# Side-chain changes in a minibinder designed against sucrase ferredoxin

The target is sucrase ferredoxin from *Pseudonocardia*, possibly a single domain of it.

Target sequence: MEADATPRCAQESLRGVELDMARAEPVLFVCGHGGRDRCCVIEGRPLAAELAGSGVDVWECSHLGGHRFAPTALVLPSGYAYGRLDVSATLTAFDAARAGEMELGRCRGRTTWPGPGQVAELVVRATVGIWAVGALTVDVGDPKTPRVRHVDGRTWQVGLHRGALAGPRPSDCGGEPEPVSPLIAGPVEQVT

Starting minibinder: MITVNFKYENGILKVKLPDLREAKEATFDFEGMTEKEAKRIARLFKILYPEIDIKVYIDGVEQ

Modelled complex:
């Protein structure tokens, strides 16, 4: 089945794409441009090249953020970002996306909500076992206690705090390591 | 409503989005693509962010 049912002007074609959103094939963007982000050049470009022959619809991009976690990638249209990728982990994430799901392994979160919401979503998914991309939404509200809602009516609250400043991580491929203060989740509490 | 500009020039699609994770702007440069592919990427972002008003520019000309 072709994705676009009716020819329209460019604006109307975009609205038609919105109505067909469930049919979009995923695309993976690997951060591989590194003017100042050497890890993306050193680690991302080889990964992208190795994937190009694998059937993954892969593209290089720049400035994905989280360069200390290179190789990093963004999956569209689901919006999940991943880091510390290798070929196997990338194929796993892409295959999940083709199935309308997200892969928890090495996932950094969905770009549709703020960082506290990203942590809360992933913790709920890991705790409850929910993989379908559209199943959860996040309402951050208070960033220390985001709420996660399932389409079936269940909701959870996740308490968050910043951990102690941790030592530099070895994700840098020649740059100065940077200290991090991780966002740490407490227990997931189902509230409905 | 947030308006996001997708600017395509010389095989590069440049996108600036709010980076909700860091409460700042995120910039994406997608390289090595044709105009048709850049429009496809814009459609994928619209699927992800249906409430964002996306404006696509090809060599400075709004589509």
């Amino acid at each position: 089945m072709e994705a676009d049912a009716t020819p329209r002007c460019a604006q109307e074609s975009l609205r038609g794409v919105e109505l067909d959103m469930a049919r979009a094939e995923p695309v993976l963007f690997v951060c591989g441009h590194g003017g100042r982000d050497r890890c993306c050049v050193i680690e991302g470009r080889p990964l992208a090249a190795e994937l190009a022959g694998s059937g993954v619809d892969v593209w290089e991009c720049s400035h994905l953020g989280g360069h200390r976690f290179a190789p990093t990638a963004l999956v569209l249209p689901s919006g999940y970002a991943y880091g510390r990728l290798d070929v196997s982990a990338t194929l796993t994430a892409f295959d999940a996306a083709r199935a309308g799901e997200m892969e928890l392994g090495r996932c950094r979160g969905r770009t549709t909500w703020p960082g506290p919401g990203q942590v809360a979503e992933l913790v709920v998914r890991a705790t409850v076992g929910i993989w379908a991309v559209g199943a959860l939404t996040v309402d951050v509200g208070d960033p220390k206690t985001p709420r996660v809602r399932h389409v079936d009516g269940r909701t959870w609250q996740v308490g968050l705090h910043r951990g102690a400043l941790a030592g530099p991580r070895p994700s840098d491929c020649g740059g100065e390591p940077e200290p991090v203060s991780p966002l740490i989740a407490g227990p997931v509490e189902q509230v409905t | 409503m947030i308006t996001v500009n997708f600017k395509y020039e010389n095989g590069i699609l440049k996108v600036k989005l709010p980076d909700l994770r860091e409460a700042k702007e995120a910039t994406f440069d997608f390289e090595g693509m044709t105009e048709k592919e850049a429009k496809r990427i814009a459609r994928l972002f619209k699927i992800l962010y249906p409430e964002i008003d996306i404006k696509v520019y090809i060599d400075g000309v709004e589509q």

All structures and effects on binding described here are computed predictions, not measurements.

## Trial 1

Mutating the starting binder with Leu20→Ala, Ile41→Tyr and Leu44→Phe gives a predicted loss. In the parent, loop residue Leu20 only grazes the target, while helix residues Ile41 and Leu44 cover a hydrophobic patch: Ile41 meets target Phe29, and Leu44 meets target Val27, Leu76 and Pro77. The variant has no reliable placement. Two new rings may crowd the patch together, but their effects cannot be separated, and the parent stands.

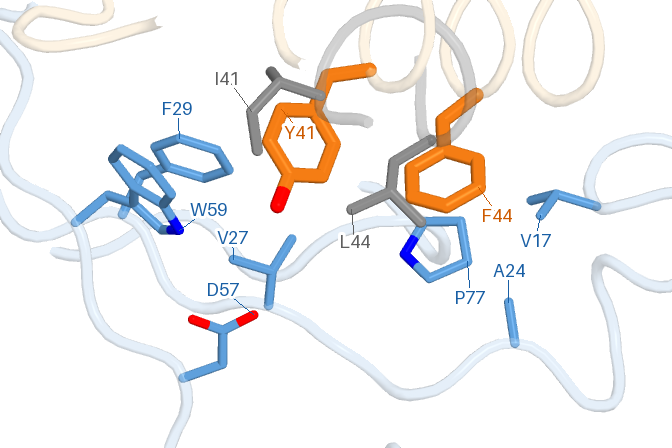
Leu44→Phe and Ile41→Tyr near target Val27, Phe29 and Pro77, with old side chains gray, new ones orange and target residues blue. In every panel, a dashed line is a polar contact in that particular model; the text follows the consensus of the predictions, so the two can differ.

## Trial 2

A predicted loss follows Leu44→Ile and Lys46→Gly, which are discarded. Binder Lys46 has no lasting target contact, yet the variant's position becomes uncertain. Glycine and β-branched isoleucine both favor helices less than the residues they replace, so the helix that presents position 44 may be destabilized.

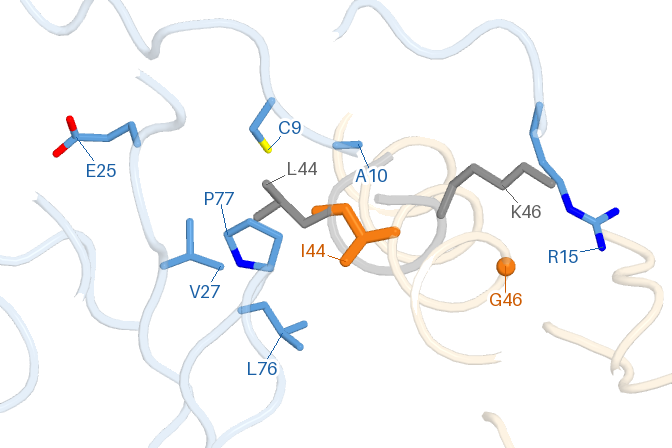
Leu44→Ile and Lys46→Gly, with target Val27, Leu76 and Pro77.

## Trial 3

Phe28→Trp with Leu48→Tyr produces a predicted loss, leaving the parent in place. Phe28, on the binder's third strand, rests against target Leu64 and Leu74, and helix residue Leu48 against target Pro77, Gly79 and Thr112. No dependable complex emerges, possibly because the larger side chains fit these surfaces poorly.

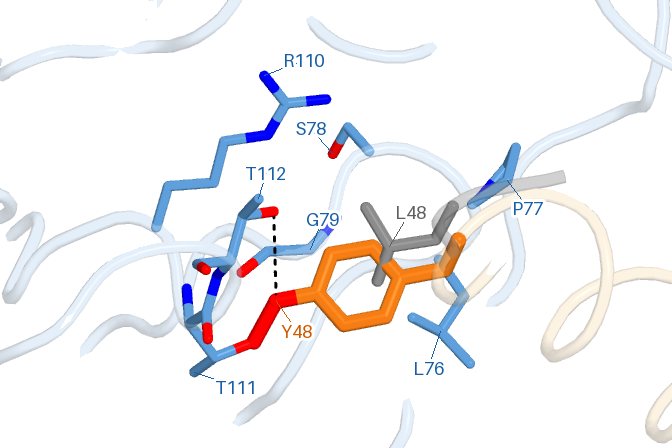
Leu48→Tyr beside target Pro77, Gly79 and Thr112.

## Trial 4

The combination Leu20→Ile, Arg40→Met and Arg43→Asn registers a predicted loss and is dropped. Binder Leu20 and Arg43 make only glancing contacts, whereas Arg40, on the helix, forms a salt bridge with target Asp57. Neutral methionine cannot supply that charge, one plausible reason why the variant finds no settled orientation.

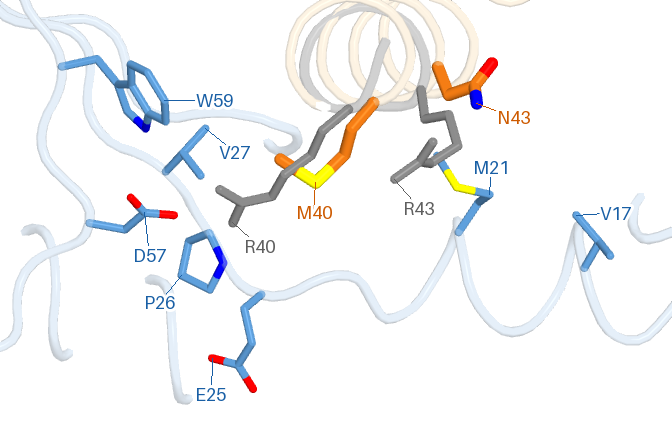
Arg40→Met and Arg43→Asn, with target Val17, Glu25 and Asp57.

## Trial 5

With Leu20→Trp and Lys46→Tyr, the result is a predicted loss. Binder Leu20 merely brushes the target loop from Thr111 to Pro114, and Lys46 has no steady partner. These sparse contacts do not explain why the variant cannot be placed reliably. The starting design remains the parent.

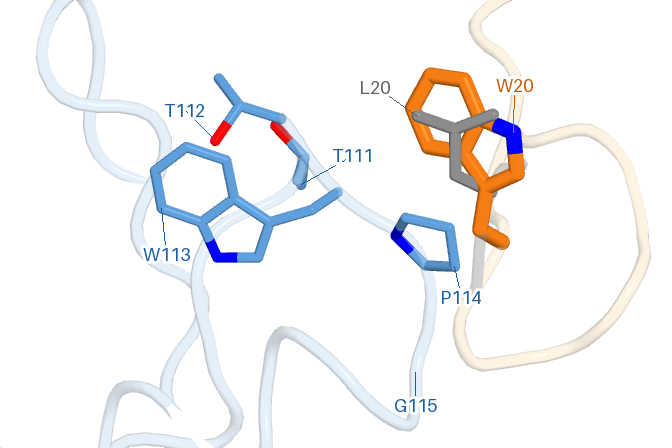
Leu20→Trp next to target Thr111, Thr112, Trp113 and Pro114.

## Trial 6

Glu31→Lys and Leu44→Tyr yield a predicted gain. Binder Tyr44 keeps leucine's contacts with target Val27, Leu76 and Pro77, reaches Ala24, and hydrogen-bonds to the backbone of Glu25. Tyrosine seems suited to this border, where its ring can cover hydrophobic residues while its hydroxyl meets an exposed loop backbone.

On the third strand, Glu31 only skims target Trp59 and Glu60. Lys31 contacts target His33 and pairs its backbone with Glu60, although its charge comes close to that of target Arg45. Elsewhere, binder Met33 picks up target Phe29, while binder Ile47 and Leu48 lose target Pro77. Neither mutation can take sole credit, and both enter the new parent.

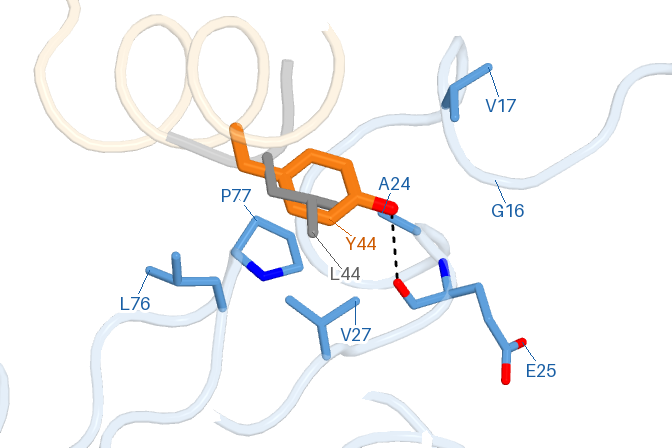
Leu44→Tyr among target Ala24, Glu25, Val27, Leu76 and Pro77.

## Trial 7

Arg43→Tyr and Leu48→Asp bring a large predicted loss and are rejected. Binder Arg43 has no regular partner, but Leu48 lies against target Gly79 and Thr112. Aspartate there would probably shed water without finding a compensating charge, which may explain the lack of a credible complex.

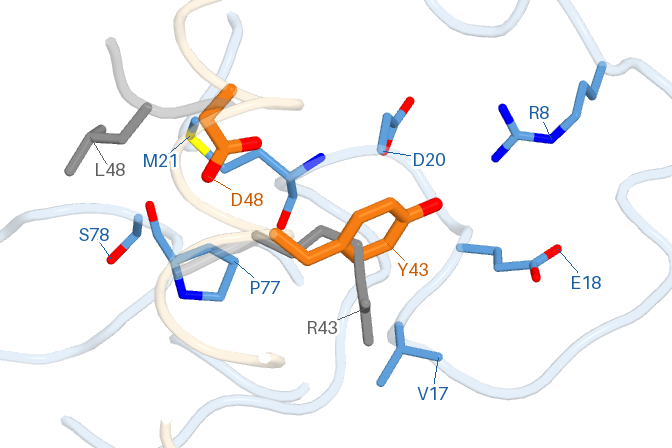
Leu48→Asp and Arg43→Tyr laid onto the earlier design's pose, near target Val17, Met21 and Pro77.

## Trial 8

The predicted loss is large for Lys31→Glu, Arg40→Gln and Leu48→Phe, so the parent is retained. Together they remove the lysine that contacts target His33, neutralize the partner of target Asp57 and enlarge the residue facing target Gly79. The variant's placement is too uncertain to show which matters most.

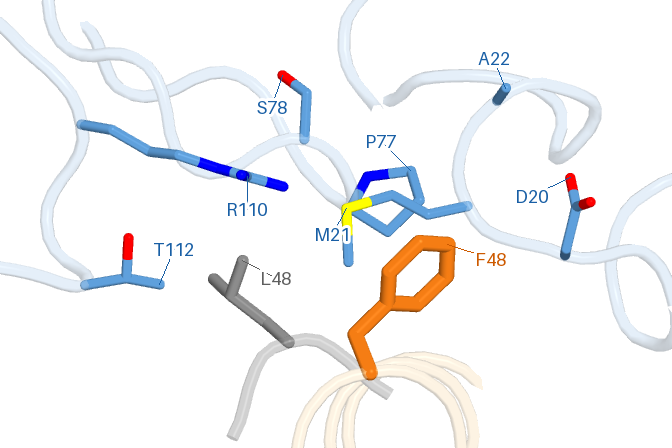
Leu48→Phe laid onto the earlier design's pose, with target Met21, Pro77 and Thr112.

## Trial 9

Glu37→Arg paired with Leu48→Phe gives a predicted loss. Helix residue Glu37 lies against target Trp59, whereas Arg37 forms salt bridges with target Glu25 and Asp57. Phe48 leaves target Gly79 and Thr112 for Leu19, Met21, Pro77, Ser78 and Val133.

These attractive contacts come with a shift of the binder. Its Asp29 loses backbone hydrogen bonding to target Ser62, its Phe30 leaves target Cys61, and its Arg40 approaches the like charge of target Arg23. The new contacts apparently fail to repay the disrupted strand pairing, and neither mutation is kept.

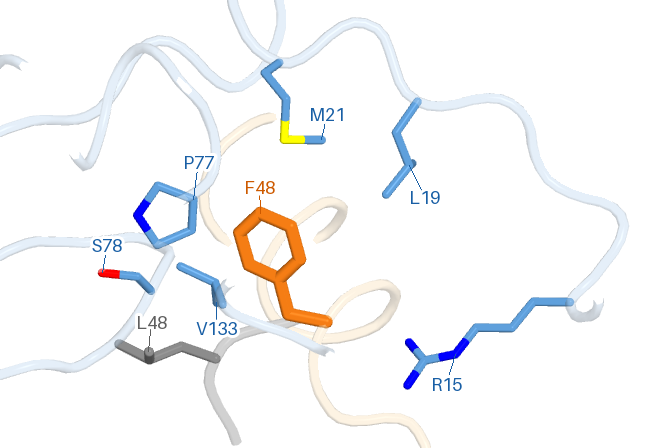
Leu48→Phe with the old binder laid onto the new pose, near target Leu19, Met21, Pro77 and Val133.

## Trial 10

Introducing Arg21→His, Lys31→Met and Tyr44→Lys leads to a predicted loss. In the parent, which stands, loop residue Arg21 hydrogen-bonds to target Gln118 and Lys31 contacts target His33. The variant has no well-defined position. One likely contributor is Lys44, which offers a charge in place of the ring covering target Val27 and Leu76.

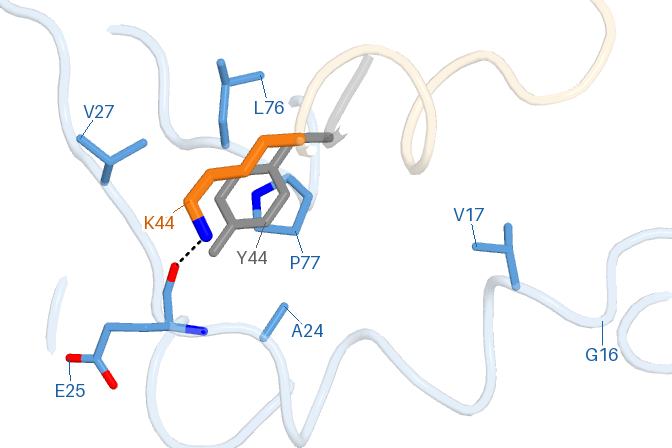
Tyr44→Lys, with target Glu25, Val27, Leu76 and Pro77.

## Trial 11

Arg40→Lys, Tyr44→Arg and Leu48→Asn incur a large predicted loss and are set aside. Lysine preserves the charge facing target Asp57, though with less reach. The other mutations make successive turns of the binder's helix strongly polar where they face target Leu76 and Gly79, which probably contributes to the absence of a reliable complex.

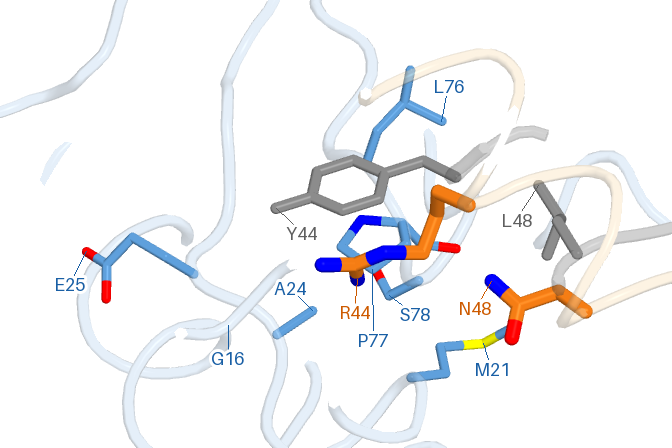
Tyr44→Arg and Leu48→Asn laid onto the earlier design's pose, near target Glu25, Leu76 and Pro77.

## Trial 12

A large predicted gain accompanies Tyr8→Phe, Lys16→Pro and Lys31→Glu. Tyr8, on the binder's first strand, has no steady target contact, but Phe8 settles against target Trp59. Loop residue Lys16 is also unengaged, and Pro16 only grazes target His63. Restoring Glu31 gives up the contacts with target His33 and Glu60, but ends the close approach to the like charge of target Arg45.

The binder shifts, and its second strand now runs along the target's strand edge. Binder Ile12 gains contacts with target Glu60 and Cys61, and binder Leu13 with target Phe29. The backbone of Leu13 pairs with target Glu60 and Ser62, and that of binder Val15 with Ser62. Meanwhile, binder Phe28 leaves target Leu64, and binder Leu20 leaves target Trp113 and Pro114.

Removing a hydroxyl may ease burial against the tryptophan, and proline may stiffen the loop beside the pairing strand, but no mutation is tested alone. All three are carried into the new parent, alongside Tyr44.

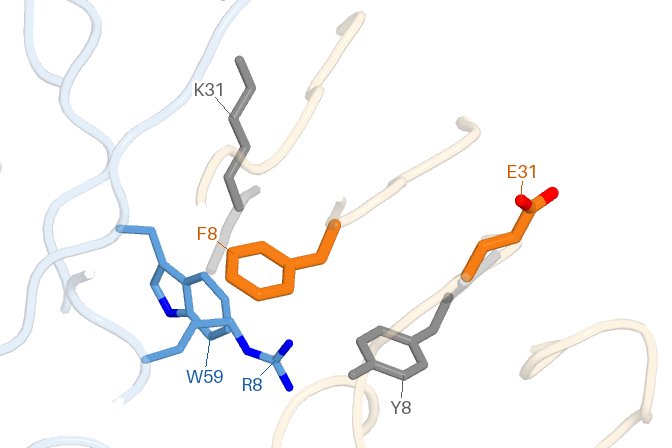
Lys31→Glu and Tyr8→Phe with the old binder laid onto the new pose, showing target Arg8 and Trp59.

## Trial 13

Lys14→Ala and Leu17→Gly cause a large predicted loss and are not adopted. Lys14, on the binder's second strand, lies against target His63, while loop residue Leu17 lightly touches target His63, Leu64 and Leu74. The variant binds in a different modelled orientation, with Ala14 at target Trp113 and Gly17 unengaged. Smaller side chains and a more flexible loop may no longer hold the strand in register.

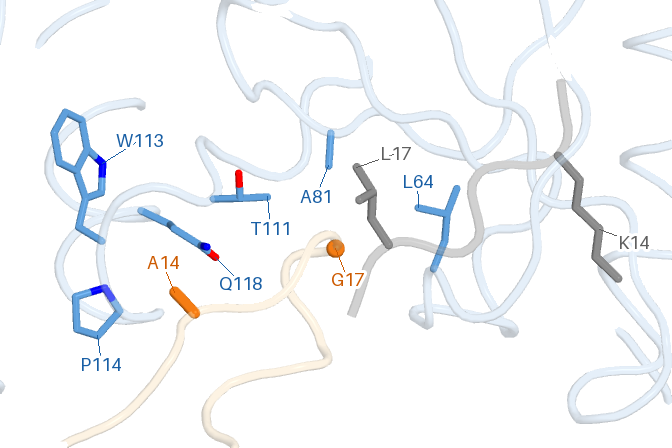
Lys14→Ala and Leu17→Gly with the old binder laid onto the new pose, near target Leu64, Trp113 and Pro114.

## Trial 14

For Ile12→Leu and Tyr49→Phe, the outcome is a predicted loss. Binder Leu12 retains target Glu60 and Cys61 but loses His33. In the loop after the helix, Tyr49 hydrogen-bonds to the backbone and side chain of target Thr111, whereas Phe49, lacking the hydroxyl, only rests against Thr111 and Thr112. Binder Phe45 also loses target Phe29. Either of these conservative mutations could be responsible, and the parent is unchanged.

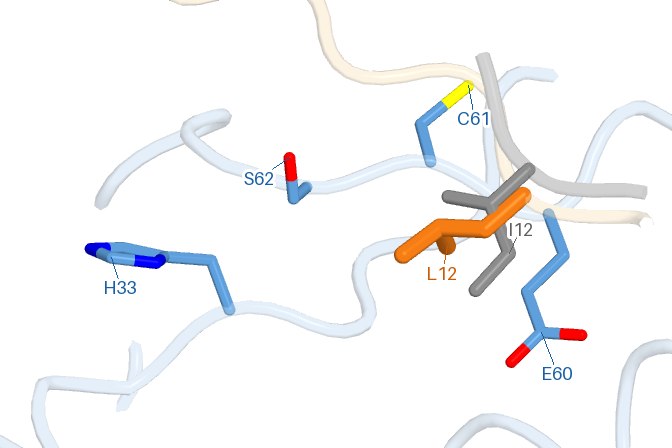
Ile12→Leu beside target His33, Glu60 and Cys61.

## Trial 15

Arg40→Ile, Tyr44→Trp and Leu48→Gln result in a large predicted loss and are discarded. In the parent, Arg40 and Tyr44 both hydrogen-bond to the backbone of target Glu25, and Arg40 bridges to target Asp57. Isoleucine can do neither, tryptophan places its donor differently, and glutamine adds polarity opposite target Gly79. Any of these could underlie the variant's uncertain placement.

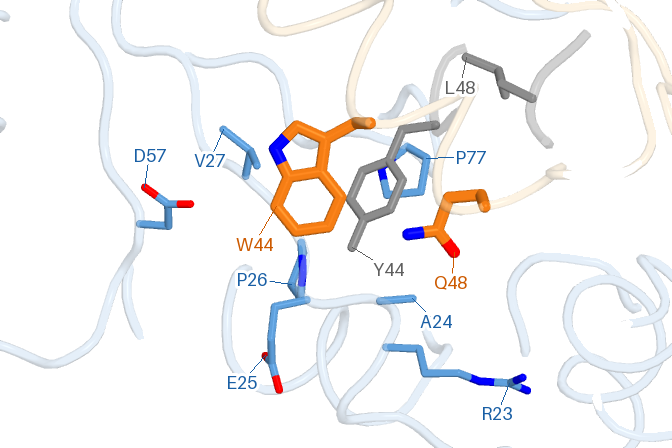
Tyr44→Trp and Leu48→Gln, with target Glu25, Val27 and Pro77.

## Trial 16

Combining Ile12→Leu with Val15→Ser gives a large predicted loss, and the parent stays. Leu12 again misses target His33. Val15, just beyond the second strand, covers target Phe29 and Cys61 and pairs with the Ser62 backbone, but Ser15 only brushes Ser62. Binder Leu13, Lys14 and Phe45 lose target Trp59, His63 and Phe29, respectively. New contacts, including a backbone hydrogen bond from binder Lys14 to target Ser62, do not appear to compensate. The loss exceeds that of trial 14, which shares Leu12, suggesting that the hydrophobic valine matters.

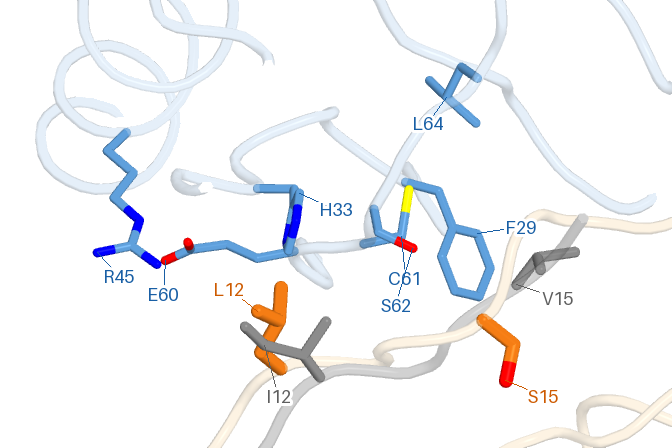
Ile12→Leu and Val15→Ser, with target Phe29, His33, Cys61 and Ser62.

## Trial 17

Phe8→Lys, Lys14→Glu and Glu37→Gln produce a large predicted loss and are rejected. Binder Lys8 gives up the contact with target Trp59, which Gln37 preserves. Glu14 only skims target His33, Ser62 and His63, where Lys14 lay against His63. Binder Arg21 and Ile41 gain target Thr111 and Trp59, respectively, but the weakened contacts at positions 8 and 14 probably outweigh them.

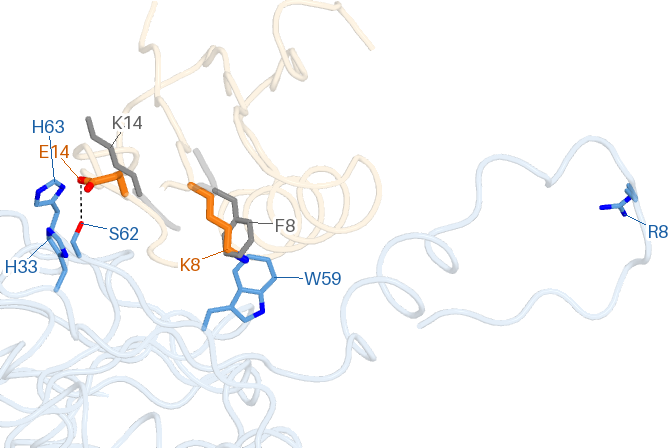
Lys14→Glu and Phe8→Lys, with target His33, Trp59 and His63.

## What the target favors

The best design comes from trial 12 and differs from the start by Tyr8→Phe, Lys16→Pro and Leu44→Tyr. It shows a large predicted gain over the start, and its interface is modelled with confidence.

Final minibinder: MITVNFKFENGILKVPLPDLREAKEATFDFEGMTEKEAKRIARYFKILYPEIDIKVYIDGVEQ

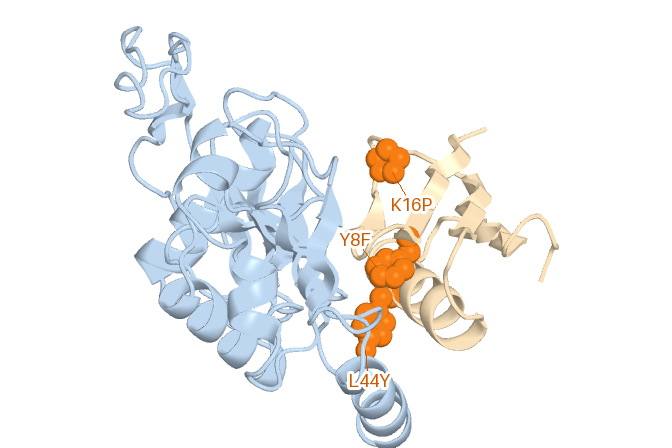
The whole final complex, with the target pale blue, the binder pale orange and side chains that differ from the start as orange spheres.

The predictions favor a binder that pairs with the target's strand at Glu60 and Ser62 and covers the adjoining hydrophobic face. Binder Ile12, Leu13 and Val15 provide aliphatic side chains along this edge, with Lys14 against target His63 and Pro16 in the following loop. Binder Phe8, Met33 and Glu37 surround target Trp59.

On the helix, binder Ile41 and Phe45 cover target Phe29, and Leu48 supplies a moderately sized nonpolar group at target Gly79 and Thr112. Polar groups are favored where they have specific partners: Arg40 at target Asp57, Tyr44 at the target Glu25 backbone and Tyr49 at target Thr111.

Since mutations were always tested in groups, preferences at single positions remain inferences. The predictions argue against charge at position 44, polar or aromatic replacements for Leu48, replacing Arg40, and shrinking the side chains at positions 14, 15 and 17. They also disfavor new side-chain contacts that come at the expense of backbone pairing with the target.